# Reading the interface between a minibinder and FliW

Target, the bacterial flagellar assembly factor FliW: MKINTTRFGEIEIEEGKIIEFPLGIPGFAHLKRYILLDYKDPIKWLHAVDDPDIAFIVAEPFVLFPDYSLTIEDDIEEFLEIKDALDTAILVILNVTEGQLNANLKAPIVVNTSKFKAMQIILDDDRYSFRVPVSSIPSAND

Starting minibinder, 81 residues: GKRIKITLTLEPTISDGRDFWLLNITYRVSDENGENVVEYVYFLFVKTKEKALAFAQQFADDNADFTLTLNSGEVIIFKKQ

Modelled complex:
Amino acid sequence: MKINTTRFGEIEIEEGKIIEFPLGIPGFAHLKRYILLDYKDPIKWLHAVDDPDIAFIVAEPFVLFPDYSLTIEDDIEEFLEIKDALDTAILVILNVTEGQLNANLKAPIVVNTSKFKAMQIILDDDRYSFRVPVSSIPSAND
Amino acid sequence: GKRIKITLTLEPTISDGRDFWLLNITYRVSDENGENVVEYVYFLFVKTKEKALAFAQQFADDNADFTLTLNSGEVIIFKKQ
Repeated sequence: MKINTTRFGEIEIEEGKIIEFPLGIPGFAHLKRYILLDYKDPIKWLHAVDDPDIAFIVAEPFVLFPDYSLTIEDDIEEFLEIKDALDTAILVILNVTEGQLNANLKAPIVVNTSKFKAMQIILDDDRYSFRVPVSSIPSAND
Repeated sequence: GKRIKITLTLEPTISDGRDFWLLNITYRVSDENGENVVEYVYFLFVKTKEKALAFAQQFADDNADFTLTLNSGEVIIFKKQ
């Protein structure tokens, strides 16, 4: 299928790769369908299918923070229909504030990679904050 | 009862060699007393200033009143309808 994007114009995406967010993303509760687009490894765009202007930069936190760890609660696993840890991917939203790249490690996105279903969660873990500086990234030109 | 506090800034920018308007969004959710704050910061690229202002009105309608600050220092107030 084809979708419009402000950044890339009209692009073709595979419908089977669309990730459903049944609760949306905070502030964007009405946008339920997202697609991952490659950008600058390890960073990707998490782009809304239904709004050409809405996309977030994301990365797998384990690449940027090797000691990052989390436990997915049973109710979240049940909601996302996760049956196997190998069917689970973790993404975090990145931001740039005053030239500094930060990651939201306290509010990761949990993805069921077999069902293409995701939600953003809040960790009950005082080790992580909503703005954690990324100390080194090979190519962060955003 | 949750409280939502939003701040937007808007400025022209260049990303990957192309001209955009950059919306920086700070979206904070707290309990009624302003405690237990959860914060989200988003960057959004919009093609024109007019589209960025239209987004801001829709964002207020979907969430809460806020102010938008332009790189000029001008402040625009958006009200939830």

The site on FliW includes a largely nonpolar loop, I25 to F28, with strand residues I54 and F56 nearby. It also takes in the strand around N95 and V96, the nonpolar I122 and F130, and the positively charged R7, K40 and R131. The binder meets this surface mainly with its third strand, joined by its other strands, loops and helix. Every structure and binding effect described here comes from computation rather than measurement.

## Trial 1: F20Y

Is predicted binding better after F20Y, or not?

Prediction: Better, yes, by a large margin. In the binder's second strand, F20 rests against target T6 and R7. Tyrosine adds a hydroxyl to the ring and keeps only the R7 contact, so the contacts do not explain the gain. F20Y is carried forward.

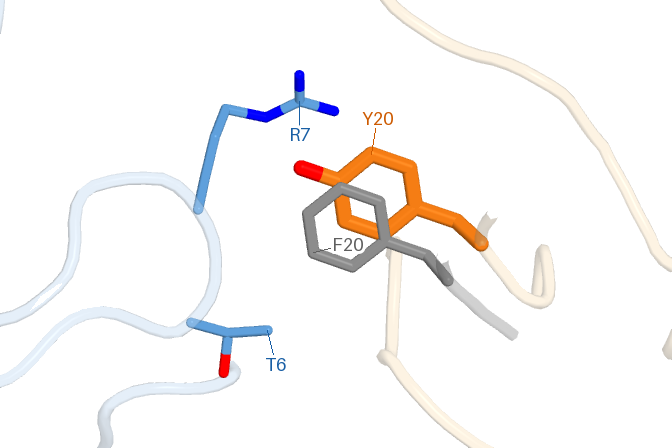
F20Y beside target T6 and R7, with the old side chain gray, the new one orange and target residues blue. In every panel, a dashed line is a polar contact in that particular model; the text follows the consensus of the predictions, so the two can differ.

## Trial 2: V46F

Should I prioritize V46F when choosing which binders to make?

Prediction: Yes, prioritize it; computed binding rises. Both side chains lie against target D53 from the third strand, and the larger one may cover that surface more fully. The gain comes although binder N24, V41 and F43 lose contacts with target V96, R131 and I57, respectively. V46F joins F20Y in the best design so far.

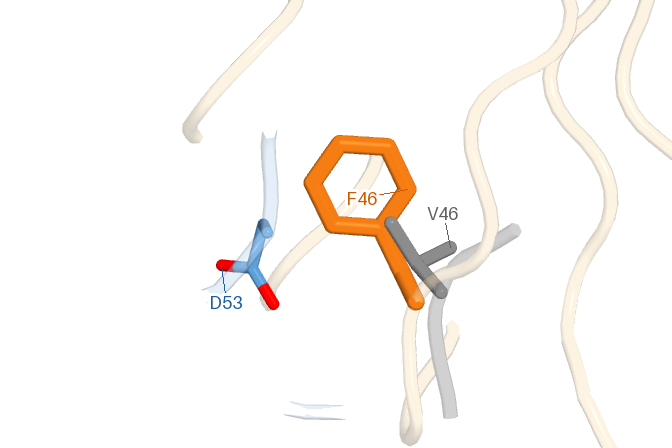
V46F beside target D53.

## Trial 3: V38L

Where does V38L stand relative to the best design so far?

Prediction: Far behind in modelled binding. Leucine touches target I122 as valine does, but binder Y27 loses target P26, while binder V41 and L44 gain contacts. Leucine branches farther from the backbone, which may suit this strand position poorly and disturb neighboring packing. V38 stays.

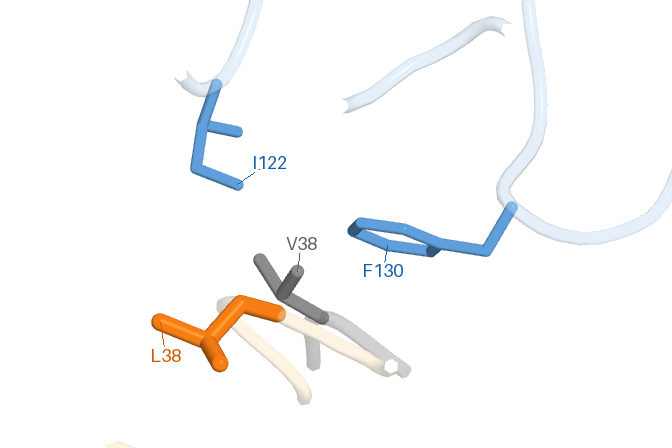
V38L with target I122 and F130.

## Trial 4: Y20F

Does Y20F compromise binding relative to the best design so far?

Prediction: No, it is expected to roughly match it. Either ring contacts target R7. With V46F present, undoing the first replacement costs little, so the hydroxyl's value is uncertain and may depend on the rest of the binder. Y20 is retained.

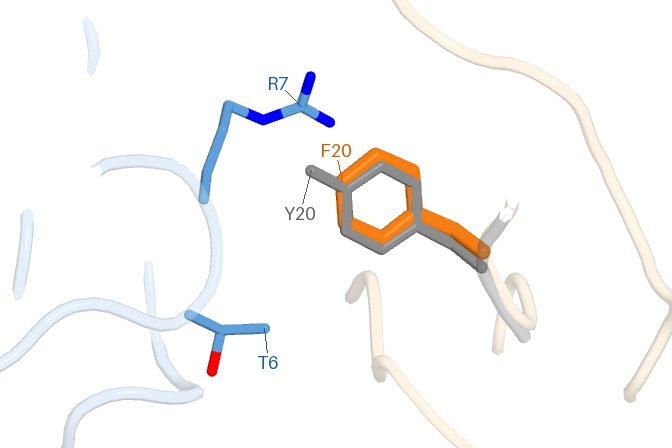
Y20F with target T6 and R7.

## Trial 5: E39S

Is binding better after E39S, or not?

Prediction: Not better; it is computed to be far worse. In the third strand, E39 forms a salt bridge with target R131, touches target F130 and hydrogen bonds through its backbone to target N104. Short, neutral serine keeps the latter two interactions. Losing the charge pair probably drives the decline, despite new contacts from binder N24 and F43. E39 stays.

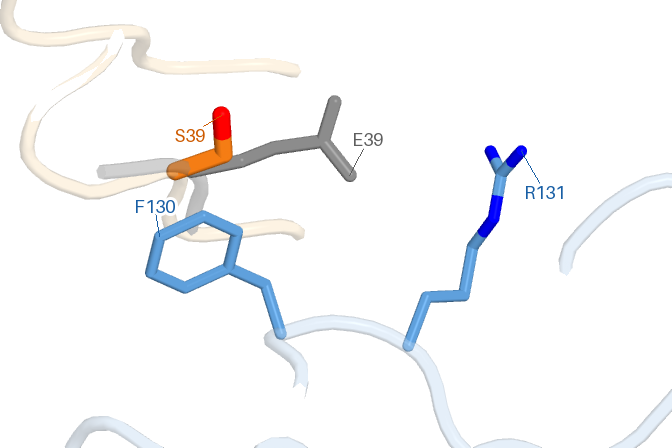
E39S near target F130 and R131.

## Trial 6: D16F

Should D16F be a priority among the binders to make?

Prediction: No, deprioritize it; predicted binding falls sharply. From a binder loop, D16 pairs with the charges of target R7 and K40 and hydrogen bonds to target Y39. Phenylalanine instead leans on target R7, Y39 and W45, and binder S15 loses its hydrogen bond to R7. Aromatic contact appears a poor substitute for this polar network. D16 stays.

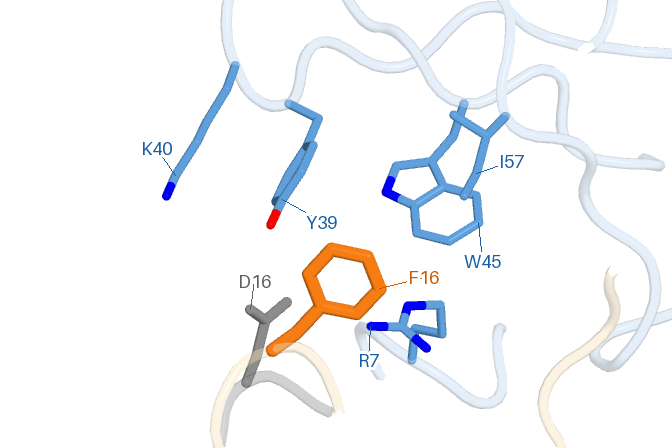
D16F among target R7, Y39, K40 and W45.

## Trial 7: L44W

How does L44W place against the best design so far?

Prediction: Far behind in expected binding. L44, in the third strand, nestles against target F28 and I54. The variant cannot be placed reliably on FliW, so its contacts are unknown. Tryptophan may simply be too bulky for this nonpolar space. L44 stays.

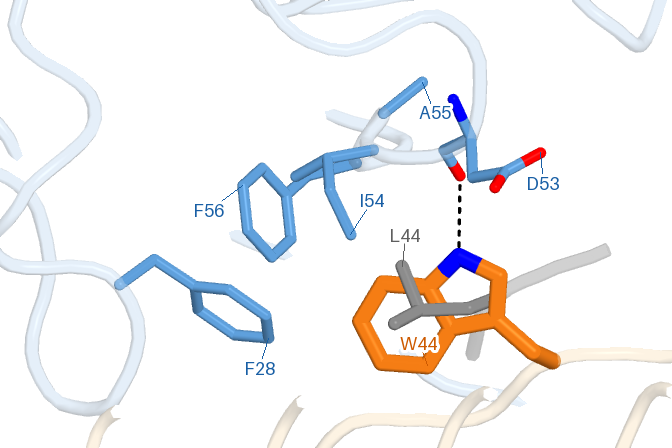
L44W with target F28, I54 and F56.

## Trial 8: Y27T

Does Y27T compromise binding?

Prediction: Yes, modelled binding suffers severely. The ring of Y27, in the second strand, covers target P26 and G27. Proline and glycine offer a surface well suited to a flat ring, and threonine is probably too small to span it, although the variant's position on the target is uncertain. Y27 stays.

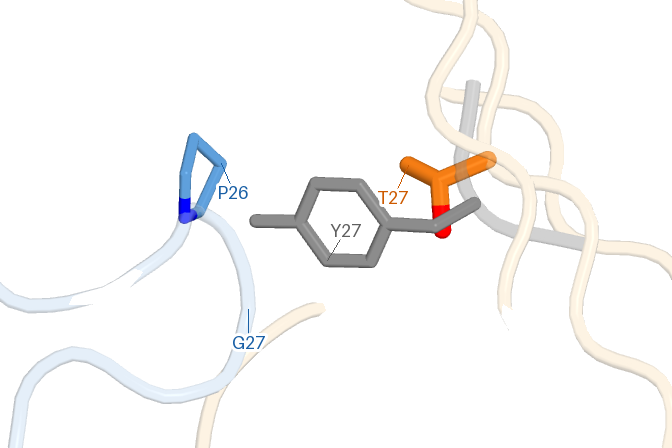
Y27T beside target P26 and G27.

## Trial 9: Y42F

Does binding improve after Y42F, or not?

Prediction: It does not; it is predicted to be much worse. Y42 reaches from the third strand to target I25, F28, F56 and I93, and hydrogen bonds to the backbone of target P26. Phenylalanine lacks only the hydroxyl, yet yields no dependable model of the complex. That suggests the hydroxyl anchors the ring within its nonpolar surroundings. Y42 stays.

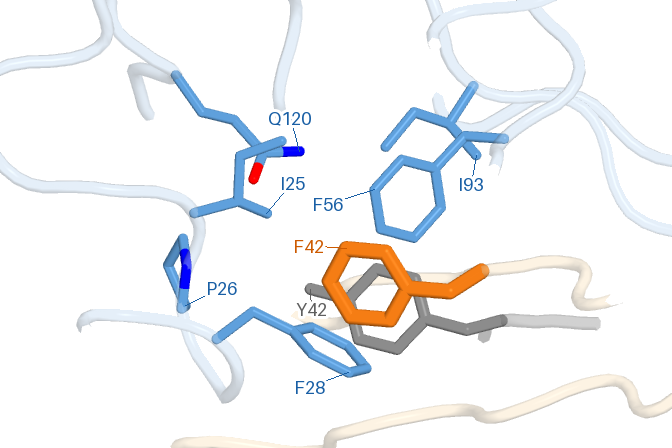
Y42F among target I25, P26, F28, F56 and I93.

## Trial 10: F43S

Should I prioritize F43S when choosing what to make?

Prediction: Yes; expected binding rises. In the third strand, F43 lies against target N95 and V96. Serine keeps the N95 contact and hydrogen bonds to the V96 backbone, as binder N24 now does again. Binder L44 also shifts from target I54 to F56. A small polar side chain may satisfy this stretch of target backbone better than a ring. F43S is carried forward with F20Y+V46F.

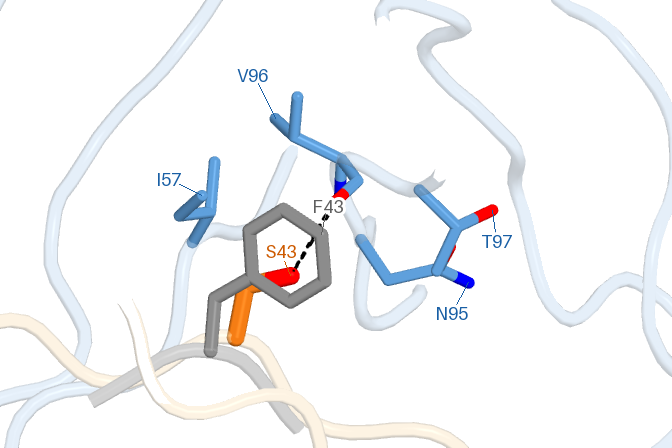
F43S with target I57, N95, V96 and T97.

## Trial 11: E39D

Where does E39D stand relative to the best design so far?

Prediction: Behind it in computed binding. Aspartate preserves the negative charge and the contacts with target N104 and F130, but loses the salt bridge to target R131. Binder T26 and V41 pick up contacts with that arginine, apparently without compensating. One carbon shorter than glutamate, aspartate probably lacks the reach. E39 stays.

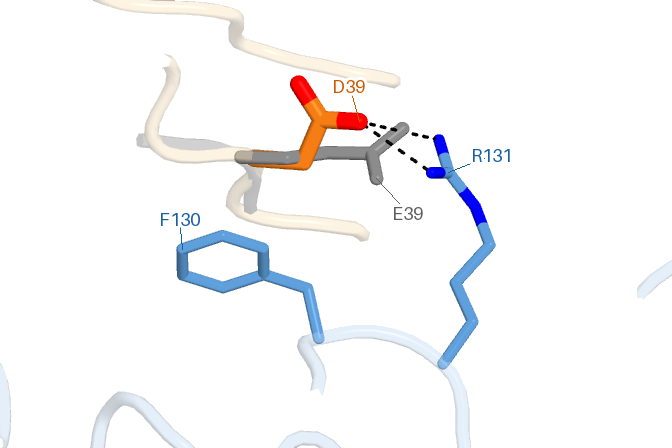
E39D near target F130 and R131.

## Trial 12: Y27F

Does Y27F compromise binding relative to the best design so far?

Prediction: Yes, it is predicted to weaken it. Phenylalanine still covers target P26 and G27, and the penalty is milder than with threonine, consistent with a useful role for the ring. The contacts do not reveal why the hydroxyl helps. Y27 stays.

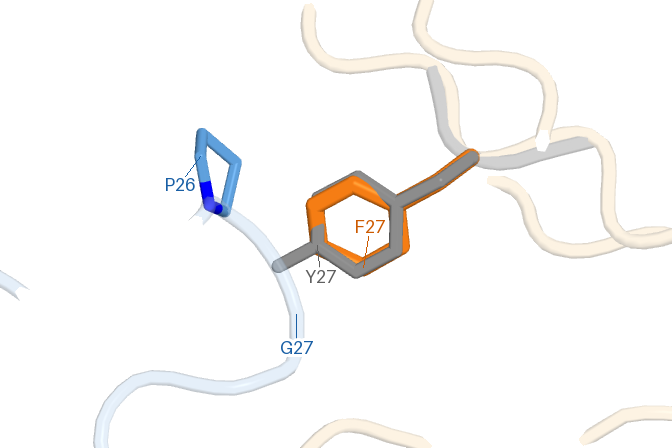
Y27F beside target P26 and G27.

## Trial 13: V38I

Is binding better after V38I, or not?

Prediction: Not better; modelled binding is essentially unchanged. Both residues touch target I122 and F130. Isoleucine shares valine's branching next to the backbone, a shape that favors strands and may explain why it is tolerated where leucine is not. V38 is retained.

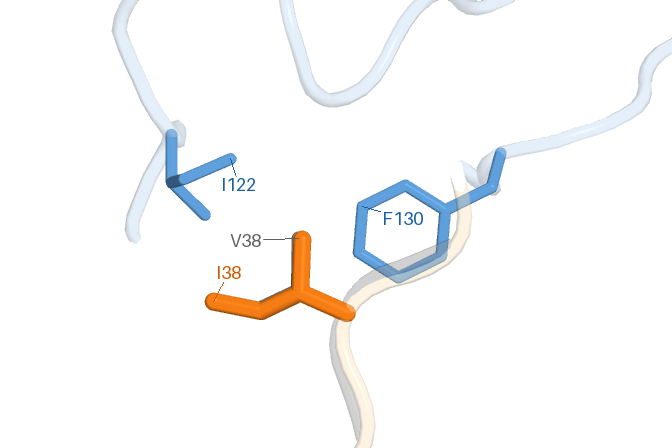
V38I with target I122 and F130.

## Trial 14: I25V

Does I25V deserve priority among the binders to make?

Prediction: There is no particular reason to favor it; expected binding is about the same. Binder I25, in the second strand, only grazes target F28, and valine makes no consistent contact with FliW. Trimming so marginal a contact plausibly costs little. The binder keeps I25.

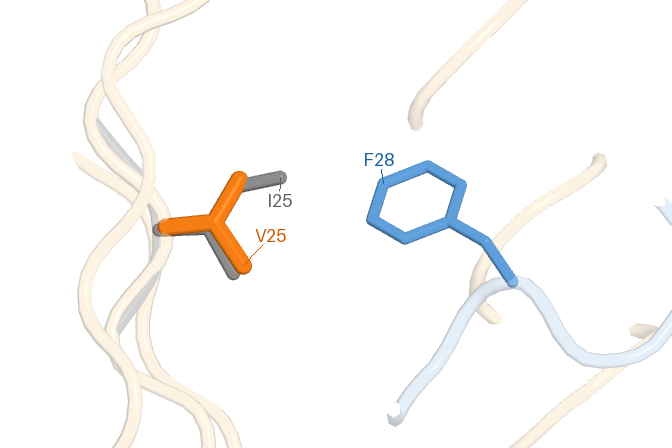
I25V near target F28.

## Trial 15: F46I

How does F46I compare with the best design so far?

Prediction: About level in computed binding. Isoleucine takes over the ring's contact with target D53, suggesting that this position does not need an aromatic side chain. F46 is retained.

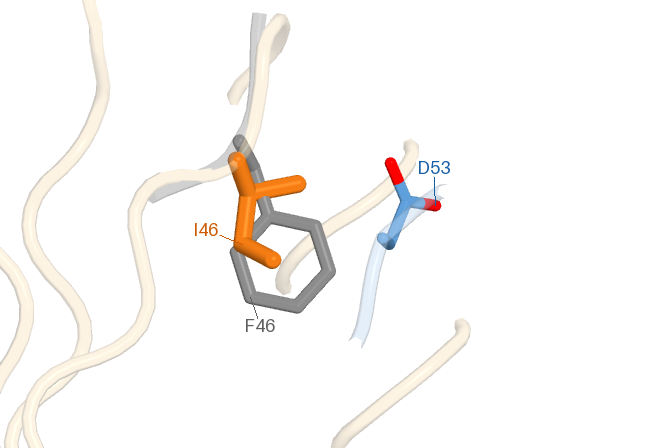
F46I beside target D53.

## Trial 16: V41P

Does V41P compromise binding?

Prediction: Yes, predicted binding drops. Proline keeps valine's contact with target N95 and adds one with target R131, while binder N63 loses its packing against target G27. Proline lacks a backbone NH and restricts backbone angles, so strain in the third strand may outweigh the added contact. V41 stays.

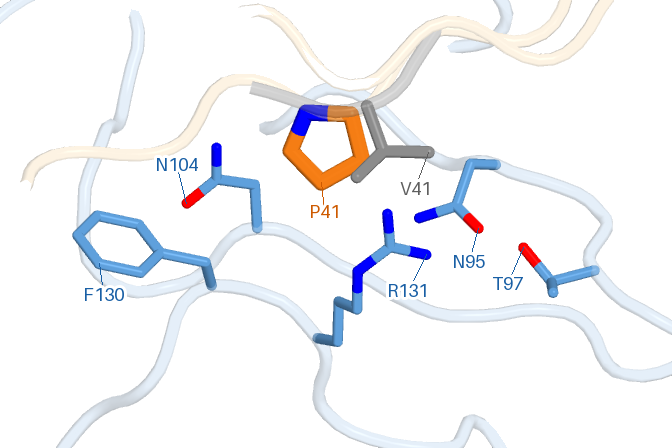
V41P with target N95, N104 and R131.

## Trial 17: F46L

Is binding better after F46L, or not?

Prediction: Not better; it is modelled as about the same. Leucine also meets target D53, though binder L44 loses contact with target F28. Together, the replacements at position 46 suggest that being larger than valine matters more than exact shape. F46 is retained.

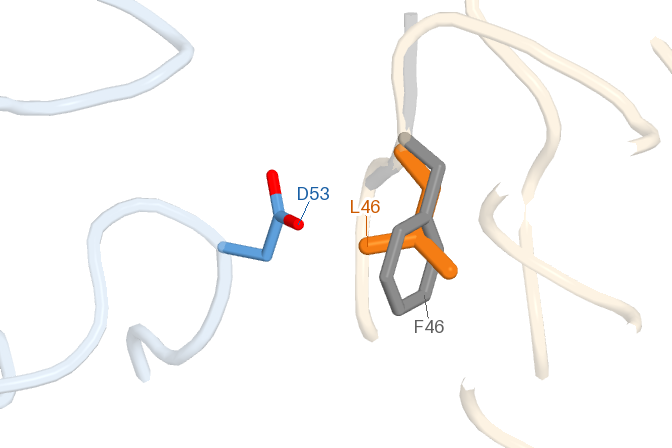
F46L beside target D53.

## Trial 18: L44R

Should I prioritize L44R when choosing which binders to make?

Prediction: No, deprioritize it; computed binding falls steeply. L44 now sits against target F28 and F56, whereas the arginine variant has no trustworthy bound arrangement. A long, charged side chain is probably ill suited to this nonpolar space, which also disfavors bulky tryptophan. L44 stays.

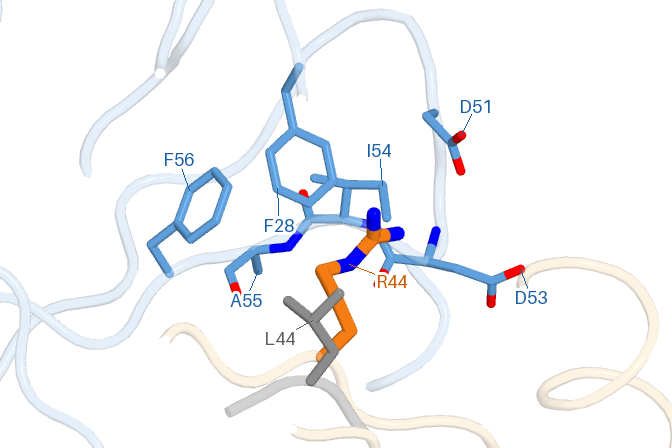
L44R laid onto the earlier design's pose, with target F28, D53, I54 and F56.

## The best design

The best design overall carries F20Y+F43S+V46F. It is predicted to bind far better than the starting design, and its interface is modelled with confidence.

Final sequence: GKRIKITLTLEPTISDGRDYWLLNITYRVSDENGENVVEYVYSLFFKTKEKALAFAQQFADDNADFTLTLNSGEVIIFKKQ

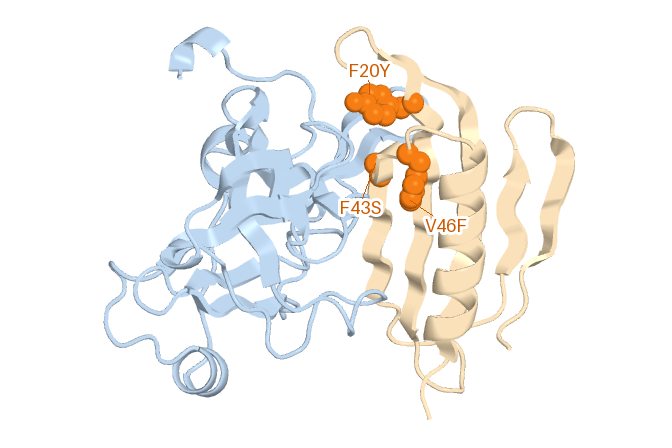
The whole final complex, with the target pale blue, the binder pale orange and side chains that differ from the start as orange spheres.

## What FliW wants from a binder

The predictions favor a closely fitted core around the target's I25 to F28 loop: tyrosines at binder positions 27 and 42, hydroxyls included, and leucine at 44. Binder helix residues F55, F59 and N63 also meet this loop, though no trial varies them.

Around that core, they favor well-placed acids, with binder D16 pairing with target R7 and K40, and binder E39 reaching target R131. Along the binder's third strand, they prefer valine or isoleucine at 38, serine at 43 to bond with the target backbone, and phenylalanine, isoleucine or leucine at 46. Once F46 is present, either tyrosine or phenylalanine serves at 20.

The predictions weigh against removing either acid, shortening E39, or taking the ring or hydroxyl from the core tyrosines. They also disfavor leucine at 38, proline at 41, and a bulky or positively charged side chain at 44.